Substitutions in a minibinder against a halobacterial PIN domain protein

The target is a predicted nucleic acid-binding protein from Halobacteria that contains a PIN domain.

Target sequence: MSQNDWQESRPLVIDTNTALSGLIGGATRKLIVDLERDLRYPEPSFEEIRRNRGVIQERAGLSATAIDELIDRLFKNITLVPEADVLLQYRTAAEATSSHPDADQERQFEGRDEDDVVFLAAAIATGGDIWSDDKVFGHQDYASWFRTEDVIQHGGVEL

Starting binder sequence: SWQEIARGWLARVLAAETLEAKIVVLEELFAEQGPNVSREVAEAALRGLGEVKRRHARLKRRGELTGAAEAELRRALRRTAYRFLTPLIALDE

In silico complex, binder last:
């Protein structure tokens, strides 16, 4: 039985879907803004968000000017993990995420396995944990894995 | 140090504006640094880059290079780069 120890002092790496949910709004945005835990995000994944901001703009119903400001404001609450630090942990993370019998097969069908490696590598590099709704992170021992419902339960943020 | 060399290459990949420019940077990396890694690593790097190039060309010909498809190709390039650079960094040991 995995014990999910919520430890305020450990950084918390969010994944891309969590970041996108915060950009769209709602409870995830309030959590990212108000959570006292040190939120982290991999630098190369941030560059992809900026390049693909049109998708976010459409889902959020915002003008092009408004989406750029929203990204900047939301990410003031998040510290980027440098790509070089991610690189140093990439092999360890890849081995941890690809060893589960069913994880790669399910993710290959959806085309998202590679992003999961980067987020785990960032968690390892920072000594932190992961906030993601993706079950792949439950199959490794380097970082505690928290779903959005866990963050709501333990994070101390009034929604 | 090999860590500094790898960071320099990675910075060049990030700074390249287009998928085509990133591919060129990786071609240069593999040609210049290929002798410093095992044959298996060098061959895997060339296979990964070749797959991205073939998928990119196919999507362009069919008019199917959407933003999502391009993002997936960029991630594949990043993985290819990381898998090559990790053994290169190990040379510092």
């Amino acid at each position: 039985m995995s014990q999910n120890d919520w430890q305020e002092s450990r950084p918390l790496v969010i994944d891309t879907n969590t970041a996108l949910s915060g950009l769209i709004g709602g409870a995830t945005r309030k959590l990212i803004v108000d959570l006292e835990r040190d939120l982290r995000y991999p630098e190369p994944s941030f560059e992809e968000i900026r390049r693909n901001r049109g998708v976010i703009q459409e889902r959020a119903g915002l003008s092009a000017t408004a989406i750029d400001e929203l990204i900047d404001r939301l990410f003031k609450n998040i510290t980027l993990v440098p790509e070089a630090d991610v690189l140093l942990q990439y092999r360890t993370a890849a081995e941890a995420t690809s060893s589960h019998p069913d994880a790669d097969q399910e993710r290959q069908f959806e085309g998202r396995d590679e992003d999961d490696v980067v987020f785990l590598a960032a968690a390892i590099a920072t000594g932190g944990d992961i906030w993601s709704d993706d079950k792949v992170f439950g199959h490794q021992d380097y970082a505690s894995w928290f779903r959005t419902e866990d963050v709501i339960q333990h994070g101390g943020v009034e929604l | 140090s090999w860590q500094e060399i790898a960071r320099g290459w990675l910075a060049r990949v990030l700074a390249a504006e287009t998928l085509e420019a990133k591919i060129v940077v990786l071609e240069e990396l593999f040609a210049e640094q290929g002798p410093n890694v095992s044959r298996e690593v060098a061959e895997a790097a060339l296979r990964g880059l070749g797959e991205v190039k073939r998928r990119h060309a196919r999507l362009k010909r069919r008019g199917e290079l959407t933003g999502a498809a391009e993002a997936e190709l960029r991630r594949a390039l990043r993985r290819t780069a990381y898998r090559f650079l990790t053994p290169l960094i190990a040379l510092d040991e």

All structures and binding outcomes here were predicted by computer, and none was measured in an assay.

The first design put leucine in place of the binder's Thr86, on helix 4. If I had to sum up the prediction in a word, it'd be worse. Neither version could be placed reliably on the target, so there were no contacts to explain the cost of trading a small polar side chain for a larger, greasy one. Threonine stayed.

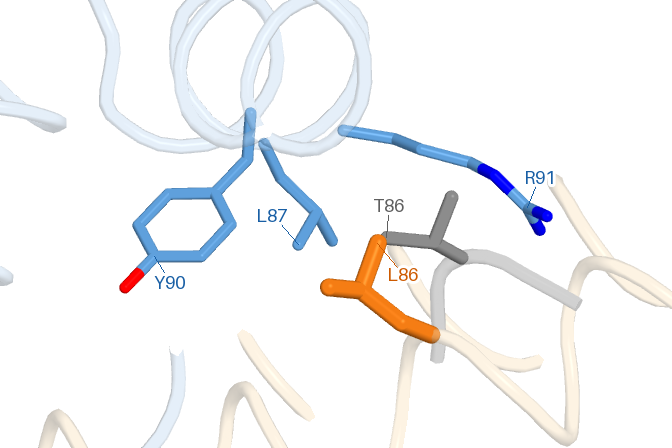
Leucine in place of Thr86, with the old side chain in gray, the new one in orange, and target residues Leu87, Tyr90 and Arg91 in blue. In every panel, a dashed line is a polar contact in that particular model; the text counts only contacts that most of the models share.

With methionine in place of the binder's Ile89, also on helix 4, predicted affinity was about maintained relative to the start. A branched hydrophobic side chain became a flexible one, but the binding mode remained uncertain, so this said little about the position. Isoleucine was kept.

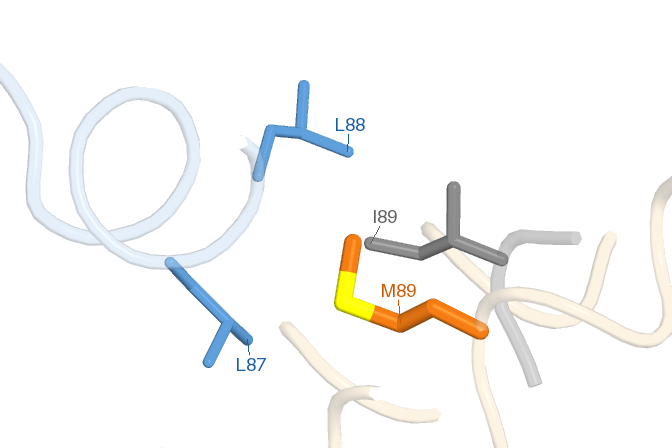
Methionine in place of Ile89, with target residues Leu87 and Leu88.

With alanine in place of Arg78 on the binder's helix 4, predicted affinity went down. The substitution removed a long, positively charged side chain, though without a trustworthy pose I couldn't tie the loss to any contact. The start remained the best design so far.

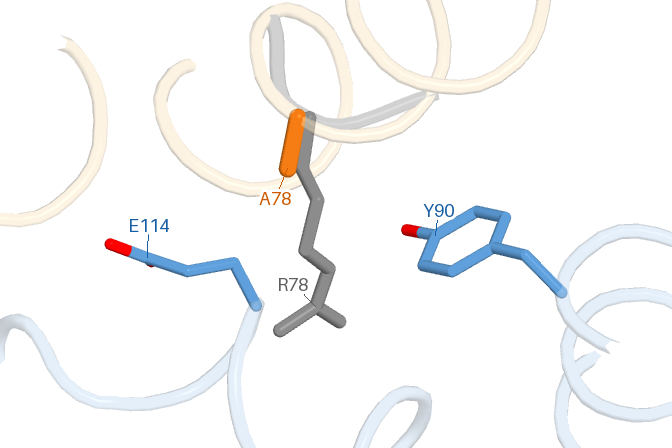
Alanine in place of Arg78, with the old binder laid onto the new pose and target residues Tyr90 and Glu114 drawn.

Next came leucine in place of Arg7, on helix 1, and the resulting binder was predicted to bind far more tightly than the start. The complex now had a well-defined pose, with Leu7 resting against the target's Ala84. A small nonpolar spot like that plausibly suits leucine much better than a long, charged arginine. This became the best design so far.

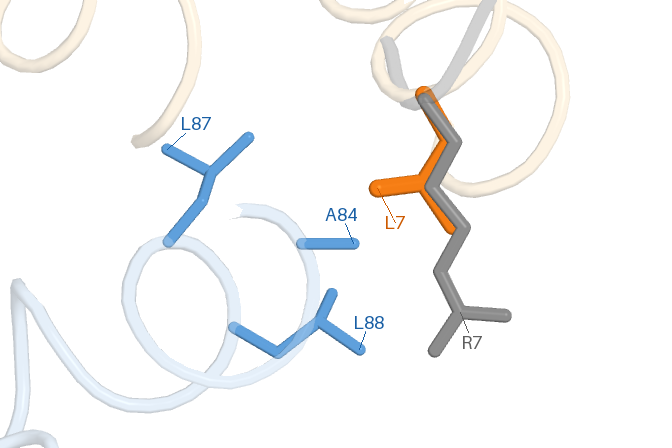
Leucine in place of Arg7, with the old binder laid onto the new pose and target residues Ala84, Leu87 and Leu88 drawn.

On top of that went arginine in place of Leu14 on helix 1, and glutamate in place of both Ala68 and Arg83 on helix 4. In a word, the prediction was better. Leu14 had leaned on the target's Glu83, and Arg14 kept that contact while forming salt bridges to the target's Glu43, Glu47 and Glu83. Ala68 had only grazed the target's Arg51 and Asn52, whereas Glu68 lay against its Val55. The binder's Arg83 had been salt-bridged to the target's Glu114, while its replacement merely brushed the target's Tyr90. A salt bridge from the binder's Glu70 to the target's Arg51 also went. I suspect that placing a positive charge in an acidic cluster outweighed the losses, but no substitution was isolated. All three were carried forward.

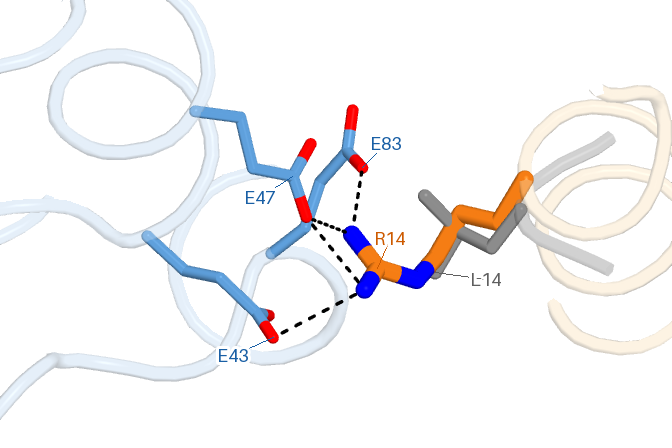
Arginine in place of Leu14, with target residues Glu43, Glu47 and Glu83.

With glycine in place of Arg14, lysine in place of Arg78 and phenylalanine in place of Tyr82, the binder's predicted affinity decreased sharply from the best design so far. Gly14 lost the salt bridges to the acidic cluster and made no lasting contact. Lys78 still touched the target's Pro44 but paired with its Glu83, where arginine had paired with its Asp115. Phe82, on helix 4, kept tyrosine's packing against the target's Glu83, Leu87 and Tyr90 but lost the hydrogen bond to that glutamate. The binder's Glu68 also left the target's Val55. Any of the three substitutions could have contributed, and none was kept.

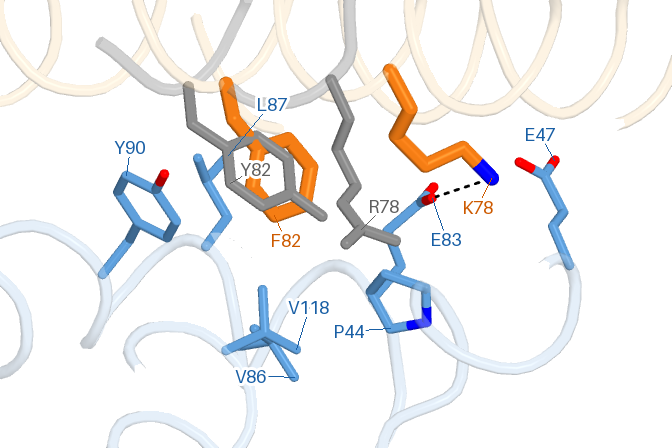
Phenylalanine in place of Tyr82 and lysine in place of Arg78, with target residues Pro44, Glu47, Glu83, Val86, Leu87, Tyr90 and Val118.

With tryptophan in place of both Tyr82 and Thr86, and tyrosine in place of Pro87, all on the binder's helix 4, predicted affinity went down a long way. Trp82 additionally reached the target's Pro44 and Val86 but gave up the hydrogen bond to its Glu83. Thr86 had sat against the target's Tyr90 and Arg91, while Trp86 kept only Arg91, which Tyr87 now leaned on too. Elsewhere, the binder's Arg14 shifted its packing from the target's Glu83 to Glu43, and the Val55 contact was lost. The extra bulk may have fitted poorly, and the design was dropped.

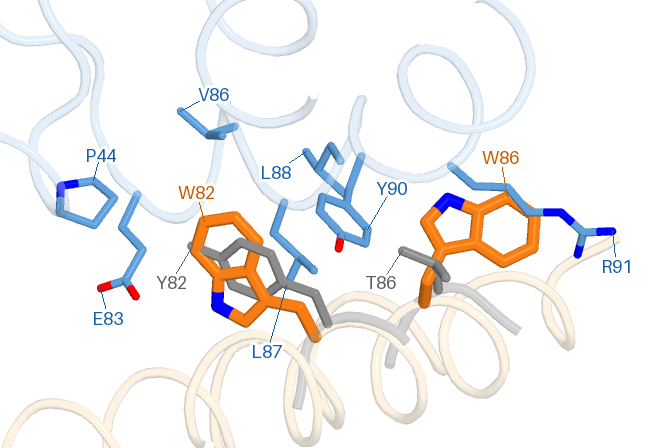
Tryptophan in place of Tyr82 and Thr86, with target residues Pro44, Glu83, Val86, Leu87, Leu88, Tyr90 and Arg91.

The next design had serine in place of Ala71, on helix 4, and that binder was modelled as about as tight as the best design so far. Alanine had skimmed the target's Glu48 and Asn52, and serine formed a hydrogen bond to Asn52. The same Arg14 shift and loss of the Val55 contact appeared. A hydrogen bond that replaces one to water often gains little, which may have been the case here. Alanine stayed.

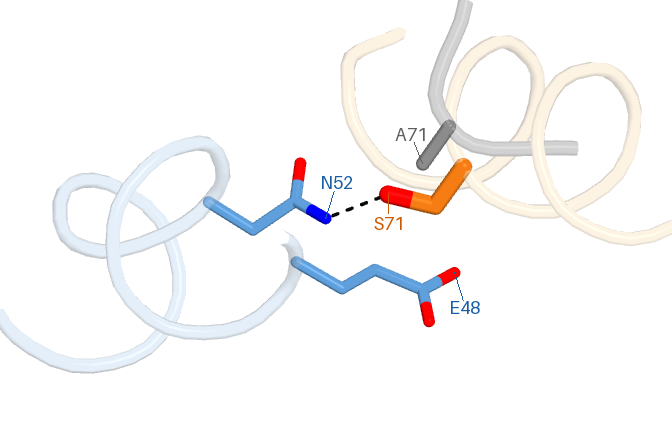
Serine in place of Ala71, with target residues Glu48 and Asn52.

If I had to sum up leucine in place of the binder's Tyr82, I'd call the prediction far worse. Tyrosine had hydrogen-bonded to the target's Glu83 and nestled against its Leu87 and Tyr90, and with leucine the binder no longer settled into a reliable pose. Hydrophobic character alone was apparently not enough at this position, so tyrosine was retained.

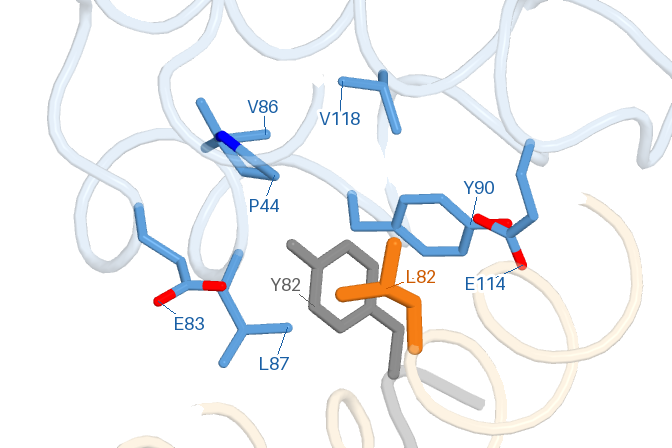
Leucine in place of Tyr82, with target residues Pro44, Glu83, Val86, Leu87, Tyr90, Glu114 and Val118.

With alanine in place of the binder's Pro87, predicted affinity increased over the best design so far. Proline had only just reached the target's Arg91, alanine made no consistent contact, and the binder's Glu68 came off the target's Val55, so the contacts didn't explain the gain. My guess is that helix 4 benefited, since proline lacks the backbone NH for helical hydrogen bonding and alanine favors helices. Ala87 was carried forward.

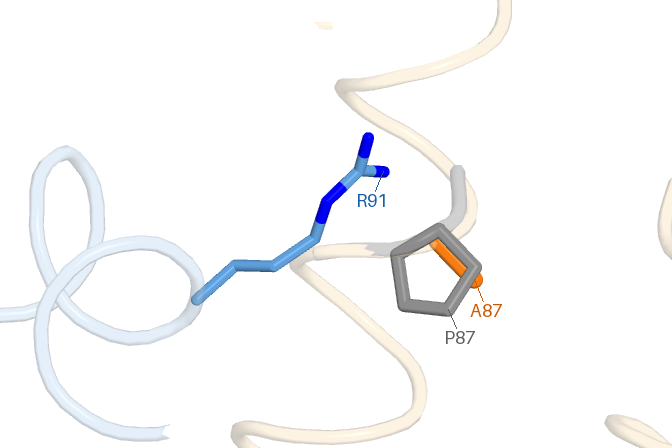
Alanine in place of Pro87, with target residue Arg91.

With phenylalanine in place of the binder's Glu83, predicted affinity held roughly steady. Glutamate had hardly met the target's Tyr90, and the new ring lay against the target's Phe109. That extra nonpolar contact seemed to add little, perhaps because it was peripheral. Glutamate stayed.

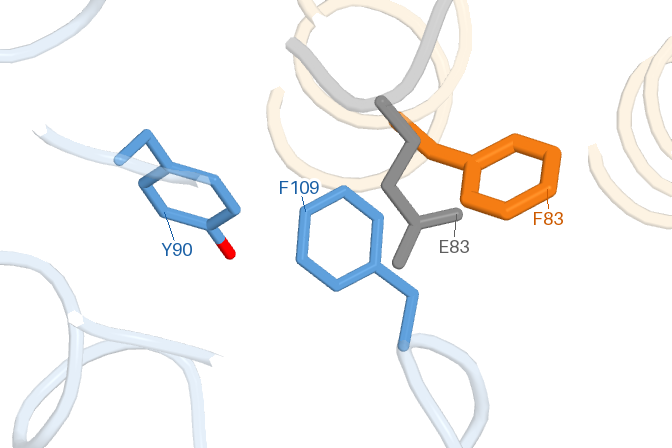
Phenylalanine in place of the binder's Glu83, with target residues Tyr90 and Phe109.

Another design combined proline in place of Arg14, asparagine in place of Arg75 and valine in place of Ile89, and it was predicted to be a much looser binder than the best design so far. Pro14 lost the salt bridges to the acidic cluster and may also have distorted helix 1. Arg75, on helix 4, had formed a salt bridge with the target's Glu48, which the short, neutral asparagine scarcely reached. Val89 touched the target's Leu88 instead of Leu87, and the binder's Arg78 gained a hydrogen bond to the backbone of the target's Pro44. The lost charge pairs seemed the likeliest cause, though I couldn't separate the three substitutions. All were discarded.

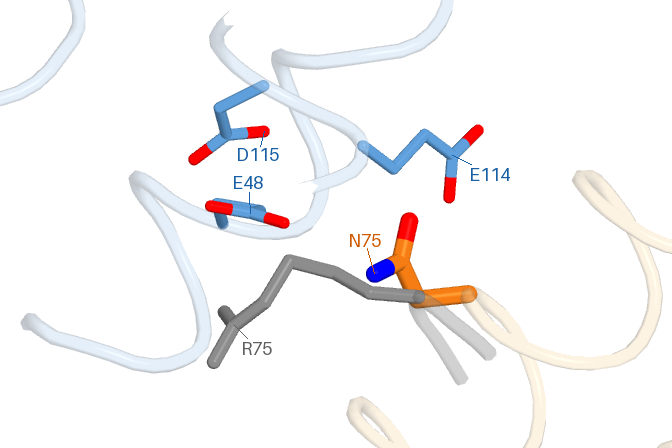
Asparagine in place of Arg75, with target residues Glu48, Glu114 and Asp115.

For phenylalanine in place of the binder's Tyr82, this time alone, my one word for the prediction would be worse. The ring still lay against the target's Glu83, Leu87 and Tyr90, but the hydrogen bond was gone, and the binder's Arg14 moved its packing from the target's Glu83 to Glu43. Together with the larger drop for leucine, this suggested that both the ring and its hydroxyl mattered. Tyrosine stayed.

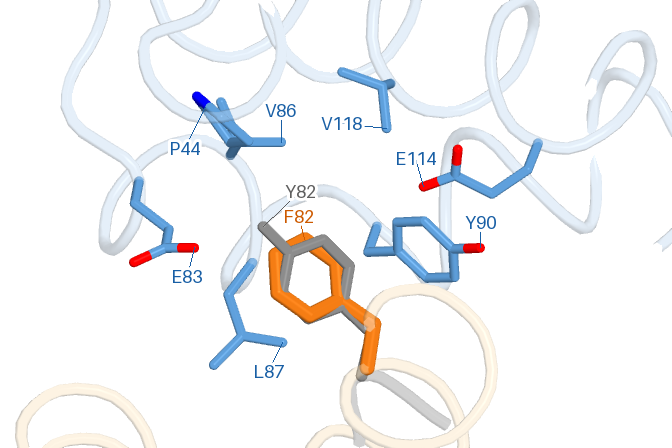
Phenylalanine in place of Tyr82, with target residues Pro44, Glu83, Val86, Leu87, Tyr90, Glu114 and Val118.

With phenylalanine in place of Leu10, lysine in place of Arg75 and isoleucine in place of Leu85, the binder's predicted affinity went down steeply. On helix 1, Phe10 kept leucine's contacts with the target's Glu83 and Leu87 but lost Ala84. On helix 4, Lys75 paired with the target's Asp115 instead of Glu48, and Ile85 still touched its Leu87. Packing was also lost between the binder's Leu7, Arg14 and Thr86 and the target's Ala84, Glu83 and Tyr90, respectively. These conservative-looking substitutions may together have unseated both helices, and they were not kept.

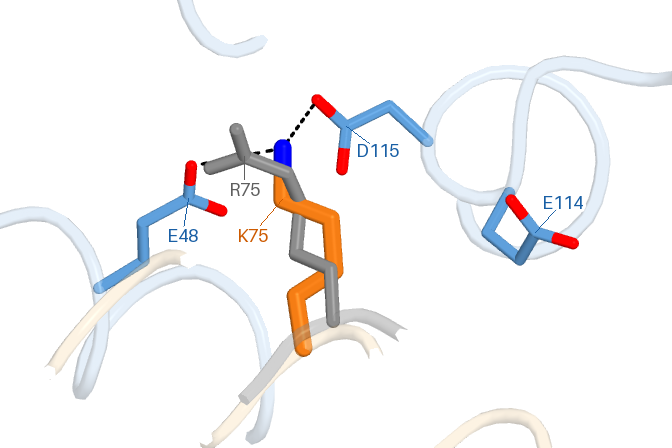
Lysine in place of Arg75, with target residues Glu48, Glu114 and Asp115.

With lysine in place of Arg79 on the binder's helix 4, predicted affinity was about maintained relative to the best design so far. Both side chains lay against the target's Glu114, so either long, positive residue seemed to serve. Arginine was retained.

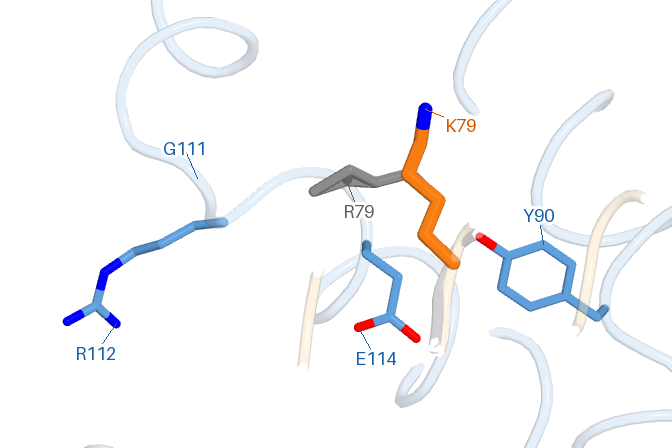
Lysine in place of Arg79, with target residues Tyr90, Gly111, Arg112 and Glu114.

The best design overall had leucine in place of Arg7, arginine in place of Leu14, glutamate in place of Ala68 and Arg83, and alanine in place of Pro87. It was predicted to bind far better than the start, with a confidently modelled interface.

Its sequence: SWQEIALGWLARVRAAETLEAKIVVLEELFAEQGPNVSREVAEAALRGLGEVKRRHARLKRRGELTGEAEAELRRALRRTAYEFLTALIALDE

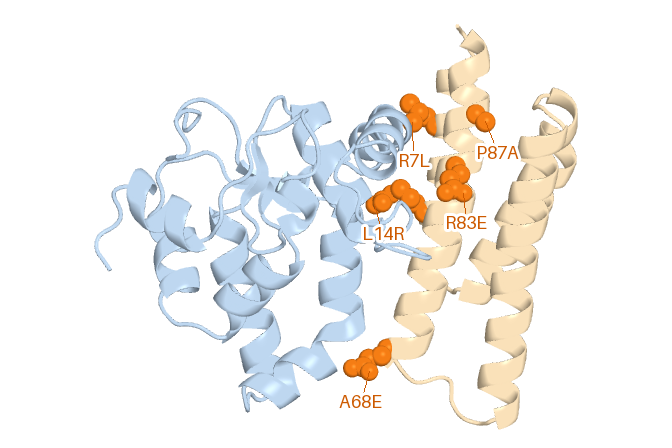
The whole final complex, with the target in pale blue, the binder in pale orange, and side chains that differ from the start as orange spheres.

Overall, the predictions favored a binder that used helices 1 and 4 to cover a nonpolar strip on the target and pair with the acidic residues beside it. The binder's Leu7, Leu10, Leu85 and Ile89 covered the target's Ala84 and Leu87, with Gln3 against the target's Leu88 and Thr86 against its Tyr90 and Arg91. At binder position 82, tyrosine was preferred, apparently for both ring packing and its hydrogen bond to the target's Glu83. The best design carried arginines at 14, facing the target's Glu43, Glu47 and Glu83, at 75, facing its Glu48, and at 78, facing its Asp115, while 79 accepted arginine or lysine.

The predictions argued against arginine at binder position 7, proline at 87, and leucine or phenylalanine at 82, and, in designs with uncertain poses, against alanine at 78 and leucine at 86. Replacing Arg14 or Arg75, or crowding helix 4 with large aromatics, also fared badly, though these were tested only in combinations. New contacts from positions 71 and 83 brought no clear predicted gain.